Engineer: The surface this nanobody covers on the target, a DUF305 domain-containing protein from Pseudonocardiaceae, is formed by two helical stretches and a loop carrying histidines.

Here is the target sequence: MRTFPATPGRFRALWGATLLLLVACSSPSSPEPVTSSPFNTTDTAWIQLMIPMNEQLLPALDLAPPALATFTADLRTSHEQELVALKGLRTRADLPDANVHAGHQMPGLVSDADLAGLRLDPSGLPAKLREHLEQSALLARGEQDSGADQETRELAESITSKRAAQLARLGATGSG

And here is the starting nanobody: EVQLVESGGGLVQAGGSLRLSCVASGITIEGGLYAWYRQPPGNERDWVATIWVSLTFYADSVKGRFTVSRDNAKNTLYLQMNSLEPEDTATYYCWDGVRNIWGQGTLVTVSS

A model of the two together, with the target as the first chain:
Amino acid sequence: MRTFPATPGRFRALWGATLLLLVACSSPSSPEPVTSSPFNTTDTAWIQLMIPMNEQLLPALDLAPPALATFTADLRTSHEQELVALKGLRTRADLPDANVHAGHQMPGLVSDADLAGLRLDPSGLPAKLREHLEQSALLARGEQDSGADQETRELAESITSKRAAQLARLGATGSG
Amino acid sequence: EVQLVESGGGLVQAGGSLRLSCVASGITIEGGLYAWYRQPPGNERDWVATIWVSLTFYADSVKGRFTVSRDNAKNTLYLQMNSLEPEDTATYYCWDGVRNIWGQGTLVTVSS
């Protein structure tokens, strides 16, 4: 005959069962089994485009005449800081580090042909800088309007503000 | 599996018009970056137009004649080509700029 000390164990078991029910009630809610990225396609396209936009500009800044030297040095610093942030977003978005825009042509994306032309005649640099600054500002506005990731949209907002200041400064420098 | 399928190519006389379609499957095109490229016979592939969200960009050679657009409900990209010239003769490709995926191309021949 299997007899447990039912009376003390039953009270402790009921008290322990109450604690077990509280522990069971404290079980974490299971997250949904499939989670989508916090990034939408607008974010990922923007990140992958802005990296080469900034990177491909940098060699052109080395071609600046003395009149633009301070402006282009400051642009380099600003664009390199943006690249650190953009590449951090690329990593967080789990995006490849390959330039999927190699050979892509669009306004503001400085090509090898553009660089070759500027080496022959650097007087074209202010126009190329203006085009880049205007187009990258426009792209940053597109990200602000349609992006999903908050950190990405905040960077785009910062870039929009910086481009406005940079364009104003370029206009003052070139209006001689 | 993501696929882009171009259609609408053909033979057209100079001054004519043609509309190319690029149907995407396996993805939703909304918000993505897409472009049209063309490869003239015996030449390298050239950029034609890009669309991203509400923004469109065009090569100088087609500006004012070509229009890129998107129909999200049909998951389809379009290239409307007007005032076609013999120099527009090429195989036209649709490109997904996020995934680096190309369509198979559609041939456009513009006769003089």

How do they meet?

Analyst: Every structure and outcome here is computed, so the verdicts reflect predictions and not measured affinities. Numbering is sequential along each chain, with no antibody scheme. The binder's Trp52, in CDR2, lies against both helical stretches, touching target Thr42, Ala45 and Trp46 on one and Leu139, Gly142 and Glu143 on the other. Binder Tyr37, Trp47 and Trp95 meet the target loop between His101 and Pro107, while binder Phe57 bridges target Met106 and Leu139.

Engineer: With that design as the current lead, what does Gly31Arg/Gly32Asp do in CDR1?

Analyst: It is expected to reduce affinity greatly. The new side chains hydrogen-bond to target Ser146 and Thr41, but binder Leu33, Leu55 and Phe57 each lose packing. The glycines may allow a loop shape that seats those hydrophobic residues.

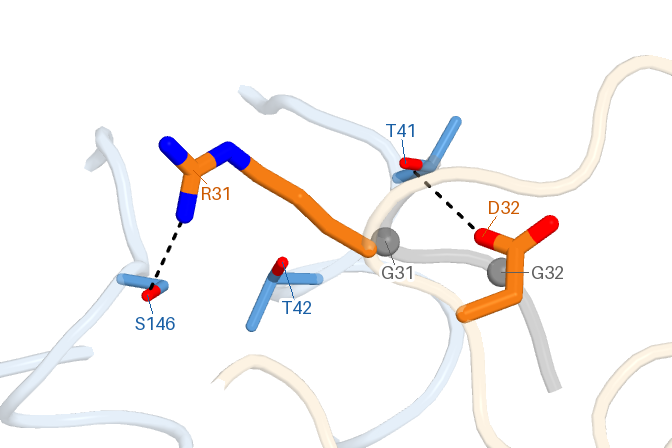
Gly31Arg/Gly32Asp is shown with old side chains in gray, new ones in orange, and target Thr41, Thr42 and Ser146 in blue. The close-ups each come from a single predicted structure, whose polar contacts are dashed; only those that persist from model to model count as bonds in the text.

Engineer: What about Val53Arg/Phe57His in CDR2?

Analyst: That variant scores far below the current lead. Arg53 hydrogen-bonds to target Thr42, but His57 leaves target Met106 and Leu139 for Leu138. The binder shifts, and its Tyr37 loses a hydrogen bond to target His104. A polar ring may bridge those greasy side chains poorly.

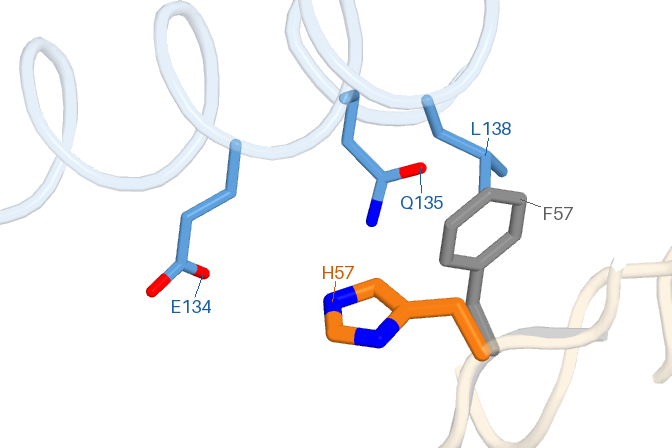
Phe57His appears near target Glu134, Gln135 and Leu138, with the old binder laid onto the new pose.

Engineer: And Glu30Tyr/Leu33Gln/Ala35Met/Gly97Lys, across CDR1 and CDR3?

Analyst: It is predicted to weaken binding severely. Leu33 originally rests against target His101, while the other three only graze the surface. The variant cannot be placed reliably, so contacts cannot identify the cause.

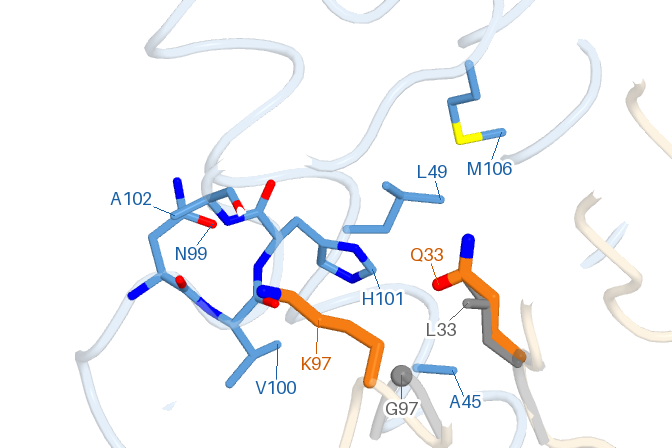
Leu33Gln/Gly97Lys is overlaid on the earlier pose, near target Ala45, Leu49 and His101.

Engineer: How does Val53Phe/Phe57Gly/Val98Leu/Asn100Gly fare?

Analyst: It scores far below the current lead, with no trustworthy pose. All four original CDR2 and CDR3 residues touch the target. Removing the ring that spans target Met106 and Leu139 is a plausible cost, though it is not isolated.

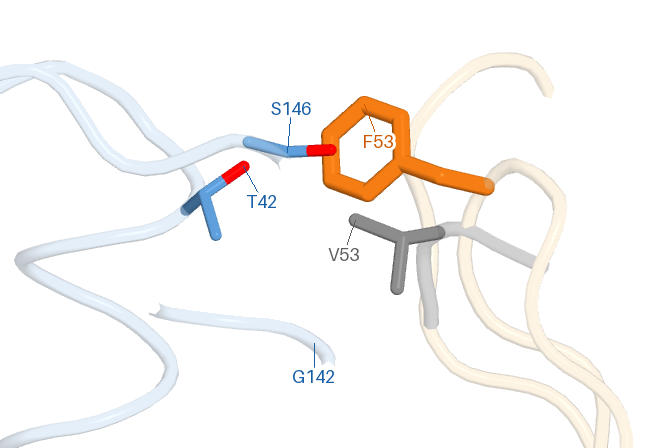
Val53Phe is shown with target Thr42, Gly142 and Ser146.

Engineer: What happens with Trp52Phe/Asn100Asp?

Analyst: This pair is expected to enhance affinity greatly, and becomes the current lead. Phe52 keeps the tryptophan's contacts except target Glu143, and Asp100 in CDR3 still touches target Val100. Binder Gly31 gains a backbone-to-backbone hydrogen bond with target Thr42 and binder Leu33 reaches target Leu49, although the Tyr37 bond to target His104 goes. The smaller ring may let the binder settle closer, but either substitution could be responsible.

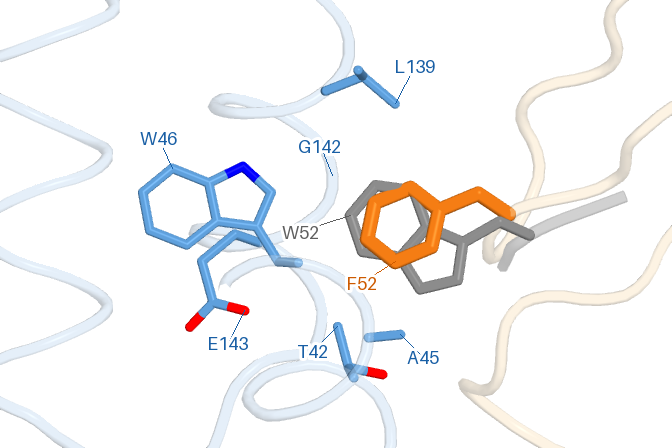
Trp52Phe is shown among target Thr42, Ala45, Trp46, Leu139, Gly142 and Glu143.

Engineer: On that background, what of Leu55Ile/Gly97Leu/Val98Thr/Arg99Asn?

Analyst: It scores below the current lead. Ile55 keeps target Leu138, and binder position 99 has no lasting contact either way. In CDR3, Leu97 reaches target Met106 while Thr98 loosens from target Ala45. The binder moves, and its Trp47 loses packing against target Gln105 and Met106, so the new contact may displace established ones.

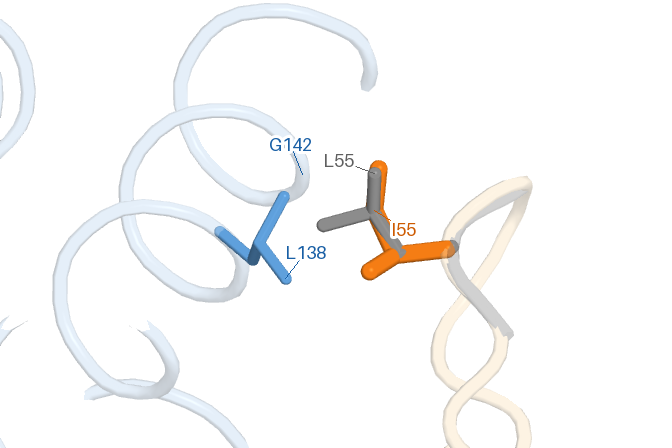
Leu55Ile appears beside target Leu138 and Gly142, with the old binder laid onto the new pose.

Engineer: And Val53Ala/Leu55Ile in CDR2?

Analyst: That is predicted to weaken binding sharply. Val53 sits against target Thr42 and Ser146, which the shorter alanine only brushes. Ile55 retains target Leu138 and adds Gly142. These modest changes do not fully explain so large a drop.

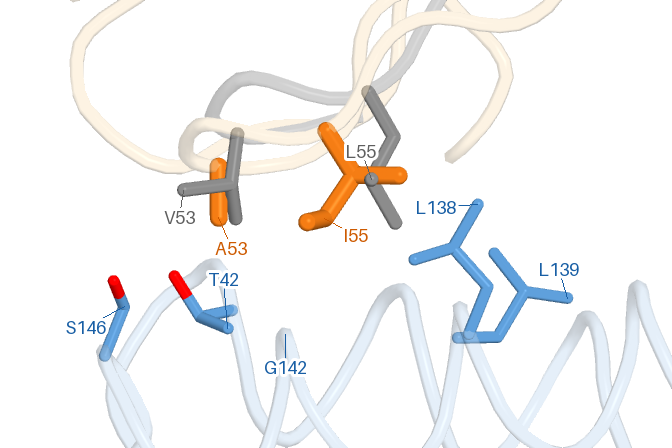
Val53Ala/Leu55Ile is shown with target Thr42, Leu138, Gly142 and Ser146.

Engineer: What does Phe52Arg/Val53Ala do?

Analyst: It is expected to reduce affinity greatly, and no dependable pose emerges. Phe52 occupies a largely nonpolar patch around target Ala45, Trp46 and Leu139, where burying a charge is probably costly. The accompanying alanine could also contribute.

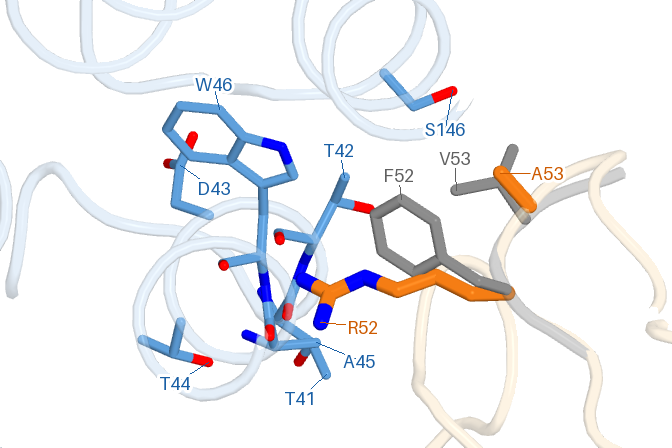
Phe52Arg/Val53Ala is overlaid on the earlier pose, near target Thr42, Ala45, Trp46 and Ser146.

Engineer: How about Gly31Ile/Gly32Val/Thr50Tyr/Asp100Phe?

Analyst: The variant scores below the current lead. Ile31 loses the glycine's backbone hydrogen bonds to target Thr42, and Tyr50 in CDR2 trades a hydrogen bond to target His104 for packing against Met106 and Pro107. Val32 settles against target Thr41 and Thr42, and Phe100 adds target Gln48. The extra hydrophobic contact apparently does not repay the losses.

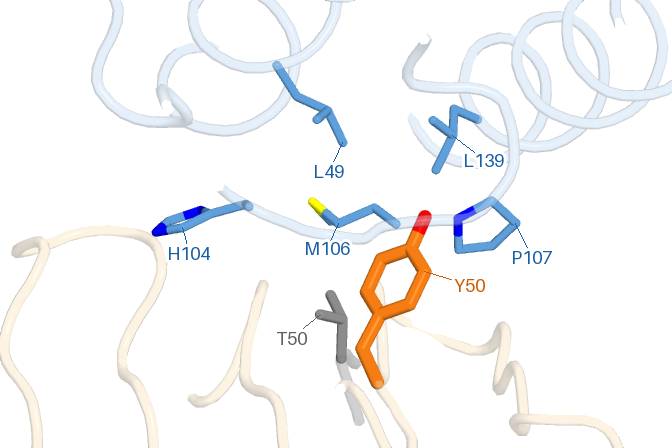
Thr50Tyr is shown with target Leu49, His104, Met106, Pro107 and Leu139.

Engineer: And Leu33Met/Thr50Val/Phe52Trp/Leu55Met?

Analyst: Together they are predicted to weaken binding greatly. Met33 keeps the leucine's partners, Met55 adds target Leu139, and Trp52 regains target Glu143. Val50 touches target Met106 but lacks the hydroxyl that bonds to His104. The result fits a preference for binder Phe52, Thr50 or both.

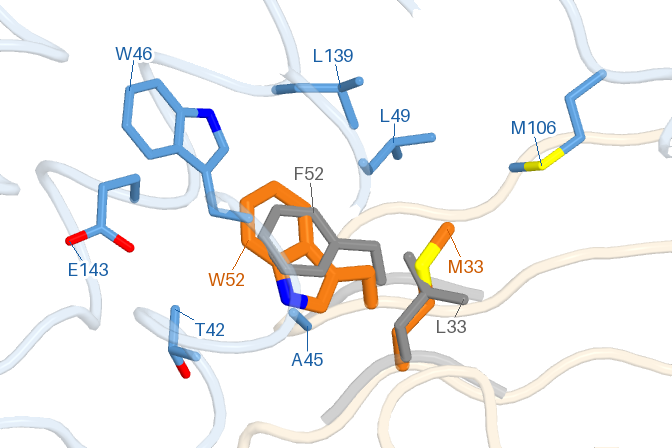
Phe52Trp/Leu33Met is shown with target Trp46, Leu49, Leu139 and Glu143.

Engineer: What comes of Gly31Tyr/Gly97Tyr?

Analyst: It is expected to reduce affinity. Where Gly97 hardly reaches the target, Tyr97 lies against target Gln48, Leu49, His101 and His104 and forms hydrogen bonds. Tyr31, however, gives up the backbone bonds to target Thr42. Losing that CDR1 anchor may outweigh the CDR3 gains.

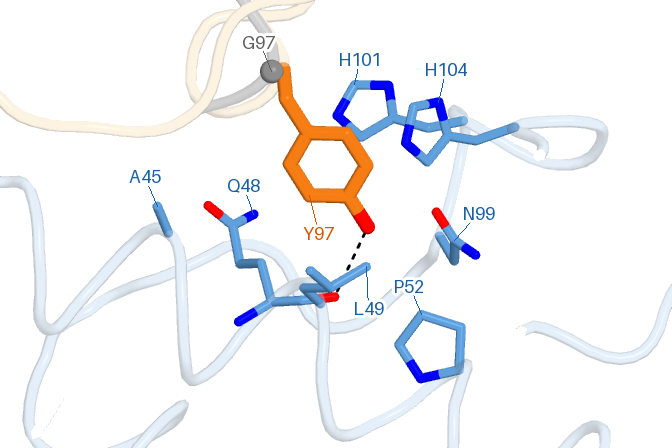
Gly97Tyr is shown among target Gln48, Leu49, His101 and His104.

Engineer: And Gly32Asn/Gly97Asp?

Analyst: That pair scores far below the current lead. Asn32 remains marginal, while Asp97 hydrogen-bonds to target Gln48 and His101. Meanwhile binder Gly31 loses its bond to the backbone of target Thr42, and binder Leu33 and Phe52 lose target Leu49 and Ala45 respectively. The new bonds may not repay stripping water from a carboxylate.

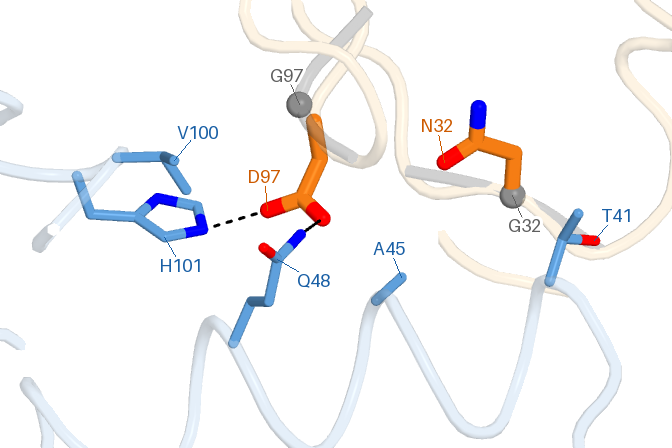
Gly32Asn/Gly97Asp is shown with target Thr41, Ala45, Gln48 and His101.

Engineer: What about Gly32Leu/Leu33Ala/Val53Leu/Leu55Ile?

Analyst: It is predicted to weaken binding severely, and its placement is uncertain. It trims Leu33, which rests on target Leu49 and His101, and adds bulk near target Thr41 and Thr42. Without a reliable structure, the cause stays open.

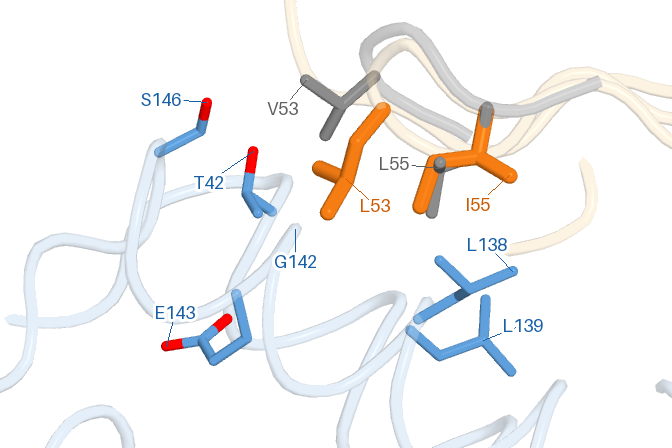
Val53Leu/Leu55Ile is overlaid on the earlier pose, near target Thr42, Leu138, Gly142 and Ser146.

Engineer: How does Gly32Ser/Phe52Tyr compare?

Analyst: It scores far below the current lead. Ser32 gains packing against target Thr41. Tyr52 hydrogen-bonds to the backbone of target Leu139 but loses Thr42, Ala45 and Gly142. Accommodating the hydroxyl may pull the ring from its seat, although the serine could share the blame.

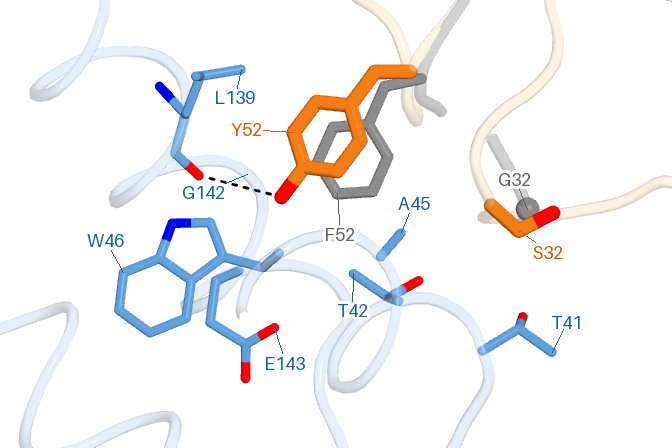
Gly32Ser/Phe52Tyr appears near target Thr41, Trp46 and Leu139, with the old binder laid onto the new pose.

Engineer: And Leu33Tyr/Gly97Lys?

Analyst: This is expected to reduce affinity sharply. Tyr33 keeps target Leu49 but exchanges His101 for Ala45, and Lys97 hydrogen-bonds to target His104. Binder Phe57 loses target Gln135, and binder Asp100 loses target Val100. The larger side chains may disturb the surrounding fit.

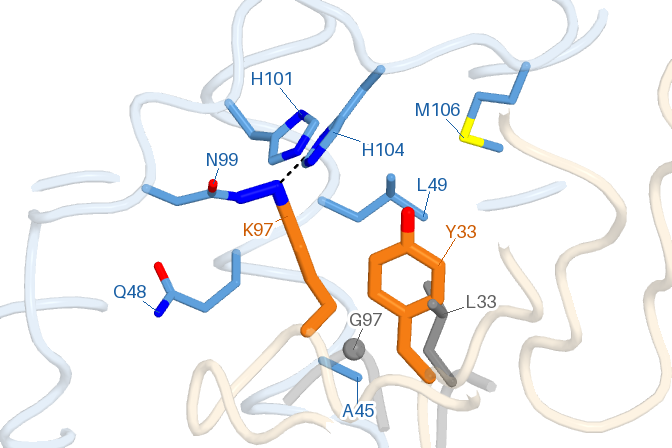
Leu33Tyr/Gly97Lys is shown with target Ala45, Leu49, His101 and His104.

Engineer: What does Ile29Val/Val53Ala/Leu55Ile/Gly97Ser give?

Analyst: It is predicted to strengthen binding, and becomes the current lead. Ala53 trades target Thr42 and Ser146 for Gly142, which Ile55 also touches alongside Leu138. Val29 in CDR1 has no lasting contact and Ser97 only skims the target, while binder Val98 gains target Thr44 and binder Leu33 loses target Leu49. Since Val53Ala/Leu55Ile alone scores far lower, Ile29Val, Gly97Ser or both make the difference, perhaps by adjusting loop shape.

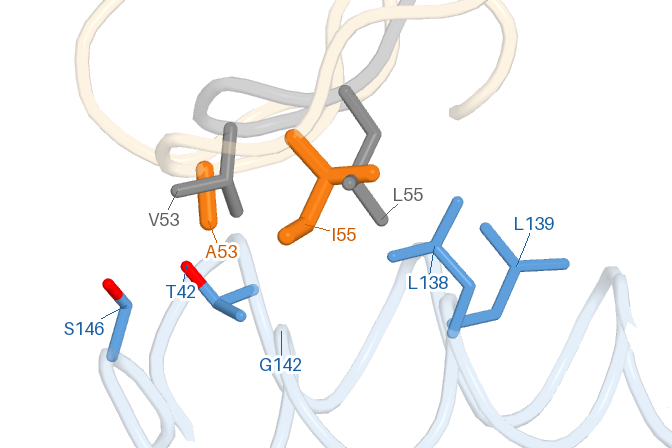
Val53Ala/Leu55Ile is shown beside target Thr42, Leu138, Gly142 and Ser146.

Engineer: From there, what about Gly32Thr/Phe57Val/Val98Asp/Asp100Leu?

Analyst: It scores far below the current lead. Val57 keeps target Gln135 but loses Met106, Pro107 and Leu139, and Asp98 abandons target Thr44 and Ala45. Thr32 meets target Thr41, and Leu100 retains target Val100. Lost hydrophobic packing at binder positions 57 and 98 is the likely cost.

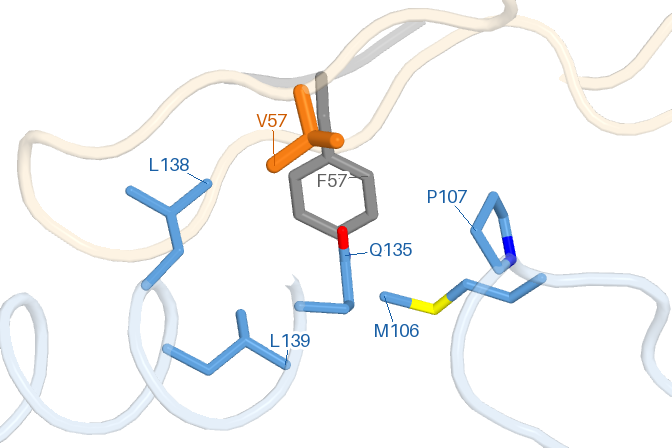
Phe57Val is shown with target Met106, Pro107, Gln135, Leu138 and Leu139.

Engineer: And Glu30Lys/Ser54Gly?

Analyst: Predicted affinity is essentially unchanged, so the current lead stays. Lys30 in CDR1 grazes target Thr41 as the glutamate does, and Gly54 in CDR2 drops a faint contact with target Asp145. Binder Gly32 gains a backbone hydrogen bond to target Thr41, while binder Ile55 loses target Gly142. Both substituted positions appear peripheral.

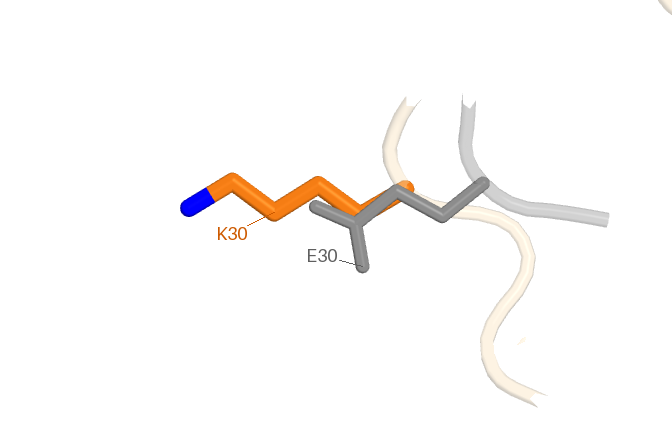
Glu30Lys is shown with no target residue close enough to draw.

Engineer: Which design is best overall?

Analyst: The one carrying Ile29Val/Trp52Phe/Val53Ala/Leu55Ile/Gly97Ser/Asn100Asp. It scores far above the start, with a confidently predicted interface.

Its sequence is: EVQLVESGGGLVQAGGSLRLSCVASGITVEGGLYAWYRQPPGNERDWVATIFASITFYADSVKGRFTVSRDNAKNTLYLQMNSLEPEDTATYYCWDSVRDIWGQGTLVTVSS

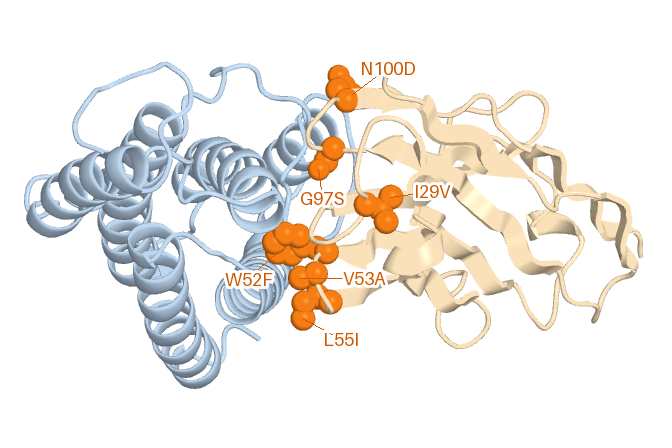
The whole final complex shows the target in pale blue and the binder in pale orange, with side chains that differ from the start as orange spheres.

Engineer: So what does this target want from a binder?

Analyst: The predictions favor an aromatic core. Binder Phe52 fits between the target helices, Phe57 bridges target Met106 and Leu139, and binder Trp47, Trp95 and Trp102 cover the target loop, where binder Tyr37 bonds to the backbone of target Gln105. Around that core, they favor glycines at binder positions 31 and 32, with a backbone bond to target Thr42, and keeping binder Leu33, Thr50 and a nonpolar Val98, with Asp100 against target Val100. Compact Ala53 and Ile55 suit the surface at target Gly142, but are favored only alongside binder Val29 and Ser97.

They disfavor variants with larger or charged residues at binder position 52, a lost phenyl ring at 57, or bulk or charge at 97. Since substitutions come in groups, these preferences are inferences. Repeatedly, added hydrogen bonds fail to improve predicted binding when existing packing or backbone bonds are given up.